Side-chain substitutions in a minibinder against an arthropod TNF alpha-induced protein 8-like protein

The starting design is an 89-residue minibinder that lays two helices against a largely helical site on its target, an arthropod tumor necrosis factor alpha-induced protein 8-like protein. All structures and binding effects described here are computed, not measured.

Target sequence: MASENFKAKEIGLRAQKKLLSRMSNKTTLKLFIDDASAAILDNAYKLFKKYTGNKKEAEKLIKSIIKTVIKVGVLHRNDRFSSAELEIASKLRFDFQKTVMTIASFYELEFSYDYQYLANLLNDLRASLLILVRNHLTEKSLDRINRVFDFCRRKEFCDQLFRKNSPYREIMNRLVSDLNKSWEDGSGSTEH

Starting design: SQQEILEQIKEIIVAGYPFIPTDFKGGQKLIKAVKRLIEASERGEDIRDKNIEVLEILLDIFETNEDPKYAELVKELIAKVKKLLGILS

Predicted structure:
Amino acid sequence: MASENFKAKEIGLRAQKKLLSRMSNKTTLKLFIDDASAAILDNAYKLFKKYTGNKKEAEKLIKSIIKTVIKVGVLHRNDRFSSAELEIASKLRFDFQKTVMTIASFYELEFSYDYQYLANLLNDLRASLLILVRNHLTEKSLDRINRVFDFCRRKEFCDQLFRKNSPYREIMNRLVSDLNKSWEDGSGSTEH
Amino acid sequence: SQQEILEQIKEIIVAGYPFIPTDFKGGQKLIKAVKRLIEASERGEDIRDKNIEVLEILLDIFETNEDPKYAELVKELIAKVKKLLGILS
Repeated sequence: MASENFKAKEIGLRAQKKLLSRMSNKTTLKLFIDDASAAILDNAYKLFKKYTGNKKEAEKLIKSIIKTVIKVGVLHRNDRFSSAELEIASKLRFDFQKTVMTIASFYELEFSYDYQYLANLLNDLRASLLILVRNHLTEKSLDRINRVFDFCRRKEFCDQLFRKNSPYREIMNRLVSDLNKSWEDGSGSTEH
Repeated sequence: SQQEILEQIKEIIVAGYPFIPTDFKGGQKLIKAVKRLIEASERGEDIRDKNIEVLEILLDIFETNEDPKYAELVKELIAKVKKLLGILS
């Protein structure tokens, strides 16, 4: 099936090259979607596809995440954020780390799962990200951000991920493991 | 009882989520310790030492919190942790 050939790294590389080819100054390119981030996104794709039963919807969600990560990374590397926006970006990175640890905790310690707490974290992340980029990105890009967060904060989706006998346990194991490994190596990604 | 202390530990962990996941190494240490505590409880083992271990990890996490937004809640959680440690001493 085409879904087994989904490769977040290849999609990220193409999107990055296309965006950078339009820029007048060339920067030394570190990939925004590296191997660690690609592994996380490939497993997120499998999760979204399994939950929705819809390959095209899952692909669209992951592509929206990839495009957002690359656009924020390009803005940051080219010093396009004001001092106030850079403070928001620092808070966003901190809150993303907190969200990752919260997800790992809910997965490992089932008693700790609290949908409203997770939804509030995701809403805070979304709000901060939109403030960070609203003066830099198009309305279409902001709509992509909102769509990704609206999907991720669906109560039914979250409840299915964290329940004791979740059908997503194997995918979640790999996802949490990849997130922990990426964090230990100091290679966190800009969240979406 | 030790089981009642475990249930209070769970409540403290849930209440402390604003601060707990901010340090990945500390968060991982806590998750592992709590997982071992729960597994020992499920096997019917004596959990006193594991209760103490988790409470000490929580105390360290809460006492290193510098976010003034949560200062009052952190103070309350520290007091609860210290009370439980006193019971176990």

From binder helix 1, Lys10 and Ile13 rest on target Phe111, Tyr17 lies among Thr102, Ser105, Phe106 and Tyr117, and Thr22 meets Phe94. From helix 2, Phe24 touches Met101, Asn180 and Trp183, Gln28 hydrogen-bonds to Asn180, and Ile31 sits against Ala104, Ser105, Glu108 and Leu109. Val34 meets Leu109 and, like Ile38, Phe111, while Lys35 forms a salt bridge with Glu108.

Throughout, residues numbered 94 and above are the target's, and the others are the binder's. Each mutant is built on and compared with the baseline, the best design so far.

1. Here P21V is examined. Pro21, in helix 1, only grazes Lys98, Met101 and Thr102. Predicted binding is greatly enhanced, and this mutant becomes the baseline. Val21 settles against Lys98 and Met101. Its compact, branched side chain probably fills space that proline leaves open, and it restores a backbone NH that may steady the helix.

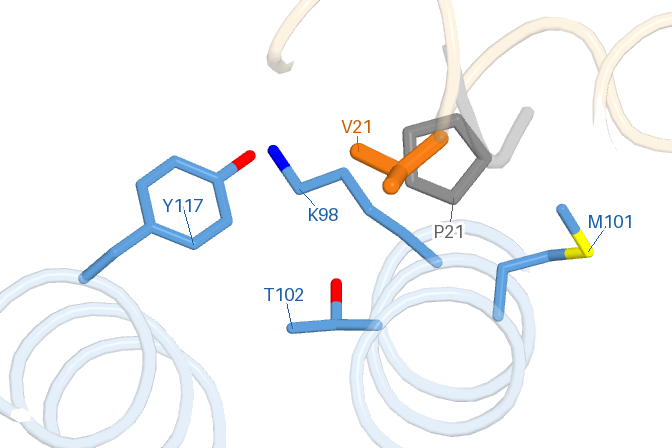
P21V near target Lys98, Met101 and Thr102, with the old side chain in gray, the new one in orange and target residues in blue. Here and below, any dashes link polar atoms that lie close in one sampled model; the text counts only contacts that most of the models share.

2. K35L replaces the helix 2 lysine that lies against Glu108 and pairs with its charge. The mutant is predicted to associate with the target less readily than the baseline and is dropped. Leu35 touches Glu108 and Leu109 but cannot form a salt bridge, and the added nonpolar contact apparently fails to make up for it.

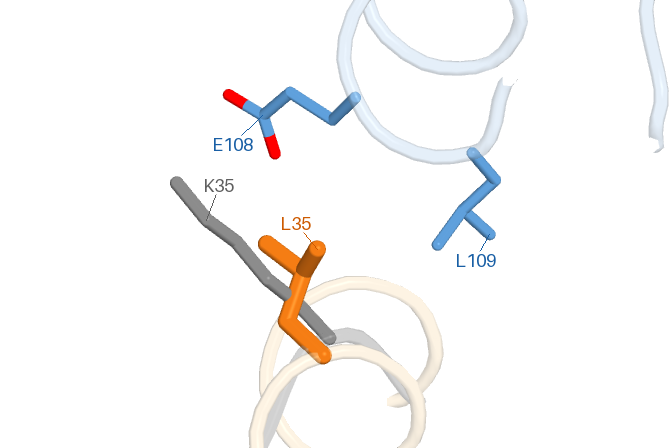
K35L beside target Glu108 and Leu109.

3. F24I+K35Q alters the same lysine along with Phe24, whose ring in the baseline spans Phe94, Gln97, Lys98, Met101 and Trp183. The pair is a predicted loss for binding and is not kept. Ile24 reaches only Gln97 and Trp183, and Gln35 trades the salt bridge for a hydrogen bond to the Glu108 backbone. Either change could be responsible.

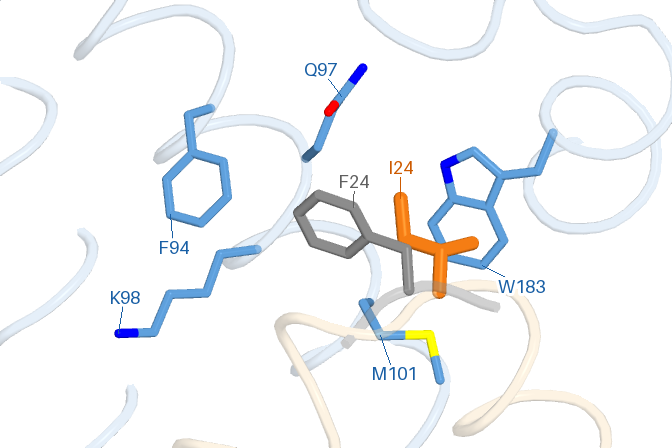
F24I among target Phe94, Gln97, Lys98, Met101 and Trp183.

4. I13L+Q28I changes Ile13, which touches Phe111, and Gln28, which now leans on Met101. Of the two designs, the better predicted binder is the baseline, so it stays. Both new residues keep those partners, but Thr22 loses Lys98 and Phe24 loses Trp183, while Ile31 gains Met101. The altered shapes may disturb neighboring packing.

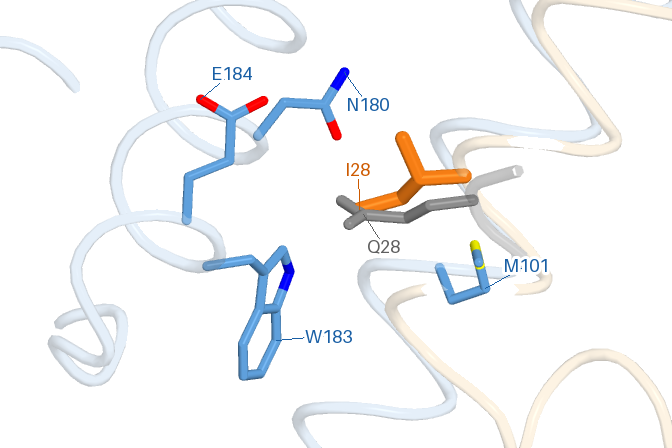
Q28I with target Met101, Asn180, Trp183 and Glu184.

5. V21L lengthens the side chain resting on Lys98 and Met101. Put simply, the binder is expected to stick less tightly, and valine stays. Leu21 keeps Met101 but leaves Lys98 for Thr102 and Tyr117. Nearby, Tyr17 gives up Tyr117 and a hydrogen bond to the Thr102 backbone, engaging Ser112 instead. The leucine seems to crowd its neighbor one helical turn away.

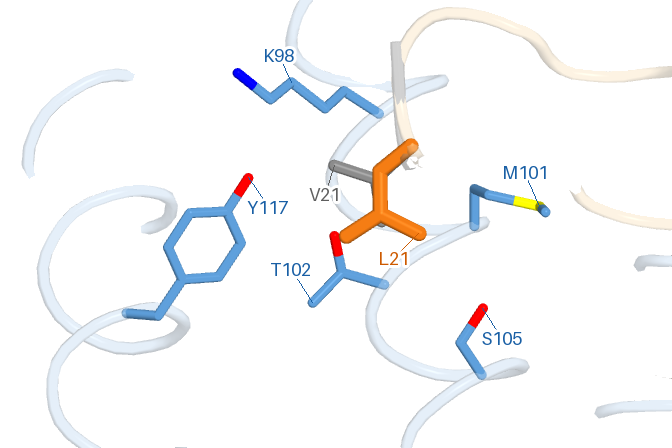
V21L with target Lys98, Met101, Thr102 and Tyr117.

6. Here F24S+Q28K is examined, replacing the ring between Phe94 and Trp183 and the glutamine on Met101. Modelled binding is diminished, and the baseline stands. Ser24 retains only Trp183. Lys28 touches Met101 and Trp183 and forms a salt bridge with Glu184, which suggests that a new charge pair here cannot replace broad aromatic packing.

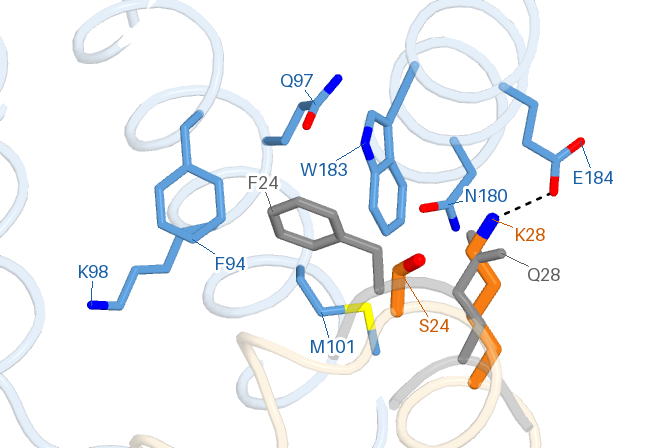
F24S+Q28K with target Phe94, Met101, Trp183 and Glu184.

7. K10Q+V21R changes the lysine on Phe111 and the valine on Lys98 and Met101. This mutant is predicted to associate far less readily and is set aside. Gln10 still meets Phe111, whereas Arg21 moves to Thr102 and Tyr117, hydrogen-bonding to the latter. Tyr17, Thr22 and Gln28 each lose a contact. A long, positive side chain near Lys98 is the likelier culprit, although it is not tested alone.

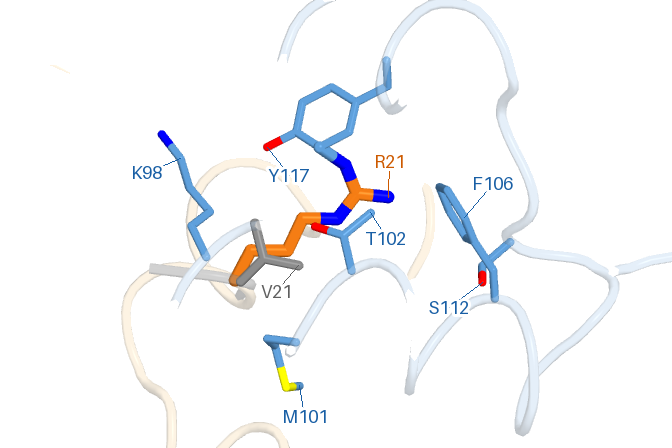
V21R with target Lys98, Met101, Thr102 and Tyr117.

8. G27Q+V34A enlarges Gly27, which scarcely reaches Met101, and trims Val34, which contacts Leu109 and Phe111. This helix 2 pair is a computed loss for binding and is not carried forward. Gln27 lies against Met101 and hydrogen-bonds to its backbone, while Ala34 keeps only Leu109. The contacts do not settle which substitution carries the cost.

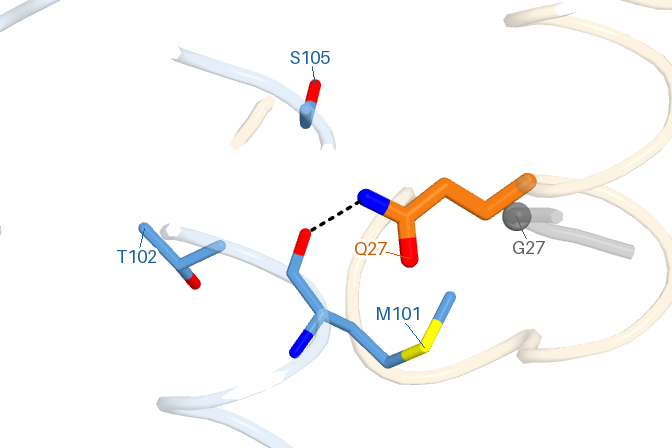
G27Q near target Met101, Thr102 and Ser105.

9. I31Y puts an aromatic ring where isoleucine meets Ser105, Glu108 and Leu109. Between mutant and baseline, the better predicted binder is by far the baseline, which is retained. Tyr31 gains Met101 and loses Glu108, while Gln28 comes off Met101 and Thr22 off Lys98. The ring is probably too bulky for this close approach to the target.

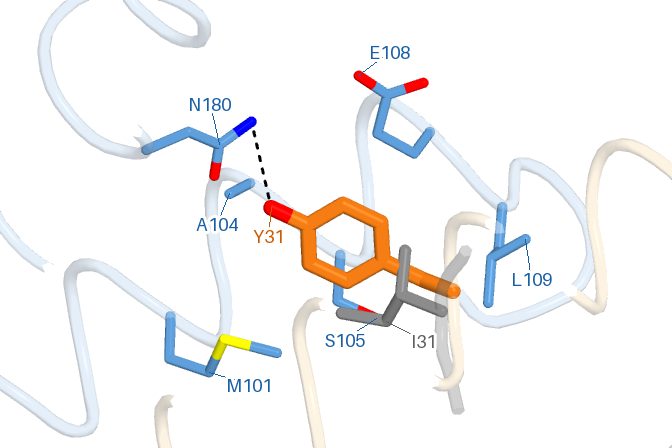
I31Y against target Met101, Ser105, Glu108 and Leu109.

10. K10H+F24I changes the lysine on Phe111 and the ring that reaches from Phe94 to Trp183. In short, the binder is expected to hold far less tightly, and neither substitution is kept. His10 maintains the Phe111 contact, but Ile24 misses Phe94 and Lys98, as in mutant 3. The steeper drop here may involve histidine, though the contacts do not show how.

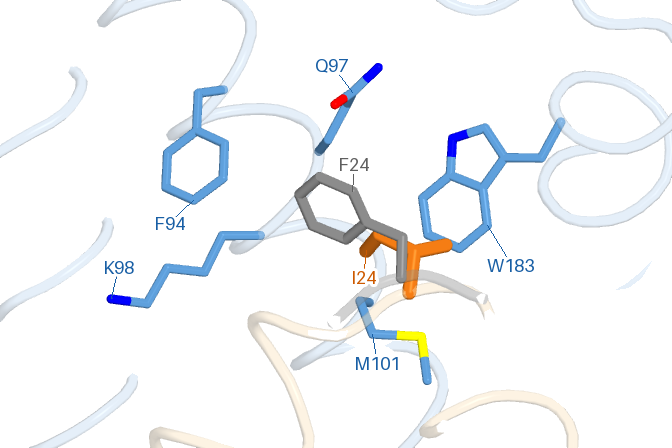
F24I with target Phe94, Gln97, Lys98, Met101 and Trp183.

11. Here V14I+F24S is examined. Val14, in helix 1, only brushes Phe111, while Phe24 covers the patch around Lys98 and Met101. Predicted binding is diminished, leaving the baseline in place. Ile14 now rests on Phe111. Ser24 touches Met101 and hydrogen-bonds to Gln97 but gives up Phe94, Lys98 and Trp183, and Val21 loses Met101. Removing the ring plausibly outweighs the gains.

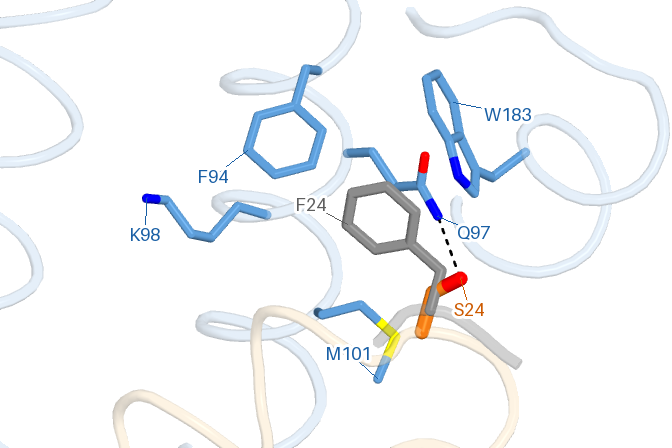
F24S with target Phe94, Gln97, Lys98, Met101 and Trp183.

12. F24Y+Q28R adds a hydroxyl to that same ring and replaces the glutamine on Met101. The mutant is modelled as associating less readily and is dropped. Tyr24 hydrogen-bonds to the backbone of Gln97 and Lys98 but loses Phe94, and Arg28 hydrogen-bonds to Asn180. Polar groups must shed water to enter an interface, and these bonds may not repay that cost.

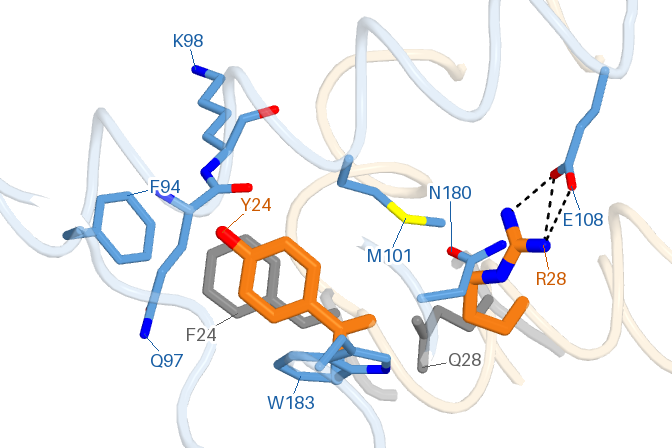
F24Y+Q28R with target Phe94, Gln97, Lys98, Met101 and Asn180.

13. V21W places the largest side chain where valine meets Lys98 and Met101. It is a large predicted loss for binding, so valine remains. The binder shifts on the target, and Trp21 finds no stable partner. Tyr17 loses its hydrogen bonds to Thr102 and Ser105 and forms one with Asp114, while Phe19 moves onto Met101 and Ser105. The indole presumably cannot fit the original arrangement.

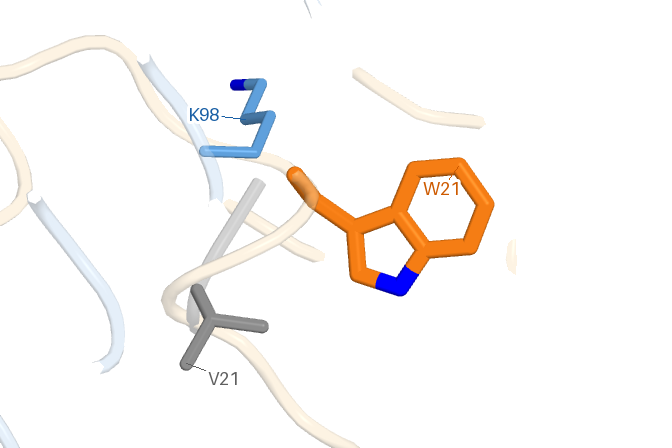
V21W near target Lys98, with the old binder laid onto the new pose.

14. Y17L replaces the helix 1 tyrosine that contacts Thr102, Ser105, Phe106 and Tyr117 and hydrogen-bonds to Ser105 and the Thr102 backbone. Of the two designs, the better predicted binder is the mutant, which becomes the baseline. Leu17 touches just Phe106 and Tyr117. Elsewhere Pro18 gains Tyr117, Val21 gains Thr102 and Ile31 gains Ala104, although Phe24 loses Trp183. A smaller nonpolar residue may suit these aromatic partners and let the helices seat more closely.

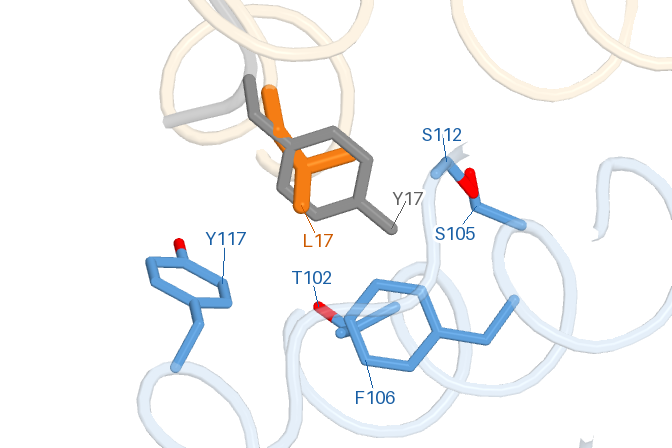
Y17L among target Thr102, Ser105, Phe106 and Tyr117.

15. F24S+I31Y changes Phe24, now on Phe94, Gln97, Lys98 and Met101, and Ile31, on Ala104, Ser105, Glu108 and Leu109. Put simply, the binder is predicted to stick far less tightly, and the baseline holds. The mutant cannot be placed reliably on the target, so its contacts are unknown. The result is consistent with the large predicted penalty for I31Y alone.

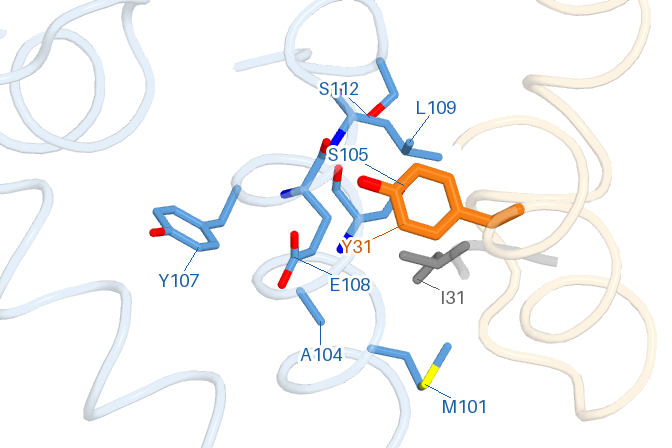
I31Y near target Ala104, Ser105, Glu108 and Leu109, with the mutant laid onto the earlier design's pose.

16. Here F24Y+G27A is examined, altering the ring on Phe94, Gln97, Lys98 and Met101 and the glycine that skims Met101. Computed binding is essentially unaffected, and the baseline is kept. Tyr24 exchanges Phe94 and Lys98 for Trp183 and a hydrogen bond to Asn180. Ala27 reaches Met101, while Leu17 loses Tyr117. Gains and losses may roughly cancel.

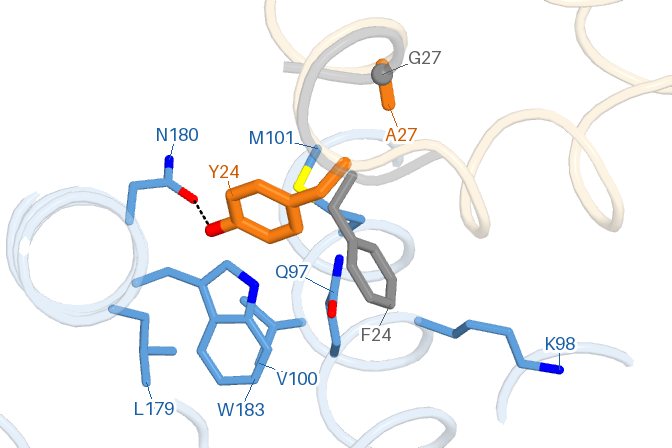
F24Y+G27A with target Gln97, Met101, Asn180 and Trp183.

17. V14K+V34A replaces two valines: Val14, which now rests on Phe111, and Val34, on Leu109 and Phe111. The mutant is predicted to associate more readily and becomes the baseline. Lys14 stays on Phe111, and Ala34 touches only Leu109. Lysine can lay its methylene chain or its charge against an aromatic ring, which might help here. V34A also appears in mutant 8, a predicted loss, but neither substitution is tested alone, so the credit belongs to the pair.

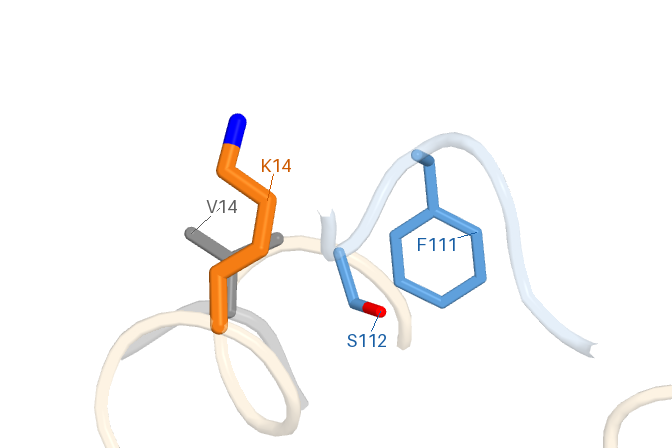
V14K beside target Phe111 and Ser112.

The best design overall carries V14K+Y17L+P21V+V34A. It is predicted to bind far better than the starting design, and its interface is modelled with confidence.

Final design: SQQEILEQIKEIIKAGLPFIVTDFKGGQKLIKAAKRLIEASERGEDIRDKNIEVLEILLDIFETNEDPKYAELVKELIAKVKKLLGILS

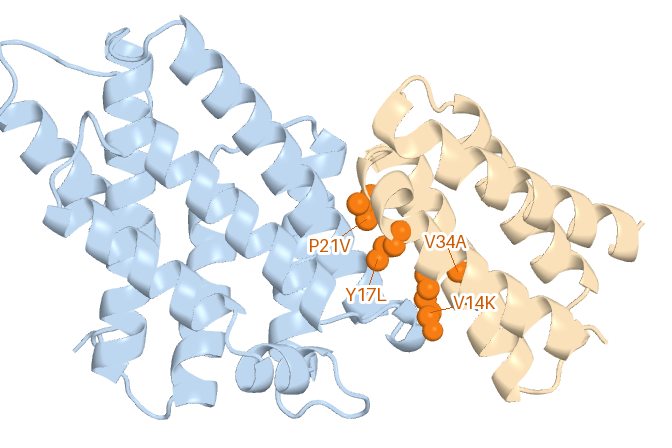
The whole final complex, with the target in pale blue, the binder in pale orange and the side chains that differ from the start as orange spheres.

Against this target, the predictions favor medium-sized nonpolar side chains at the center of the interface: valine at binder position 21 against Lys98, Met101 and Thr102, leucine at 17 against Phe106, and isoleucine at 31 against Ala104, Ser105, Glu108 and Leu109. They also favor lysine at 35, paired with Glu108. Each of these preferences is supported by a single substitution.

Paired substitutions give less certain guidance. They point to an aromatic ring at 24, with phenylalanine covering Phe94, Gln97, Lys98 and Met101, and tyrosine tolerated alongside Ala27. They favor Lys14 together with Ala34, leaving target Phe111 surrounded by Lys10, Ile13, Lys14 and Ile38, and they offer no reason to replace Lys10 or Gln28.

The predictions argue against enlarging Val21 or Ile31, removing the ring at 24 or giving up the salt bridge at 35. Added hydrogen bonds do not reliably improve predicted binding at this site, where the fit of each side chain appears to matter more.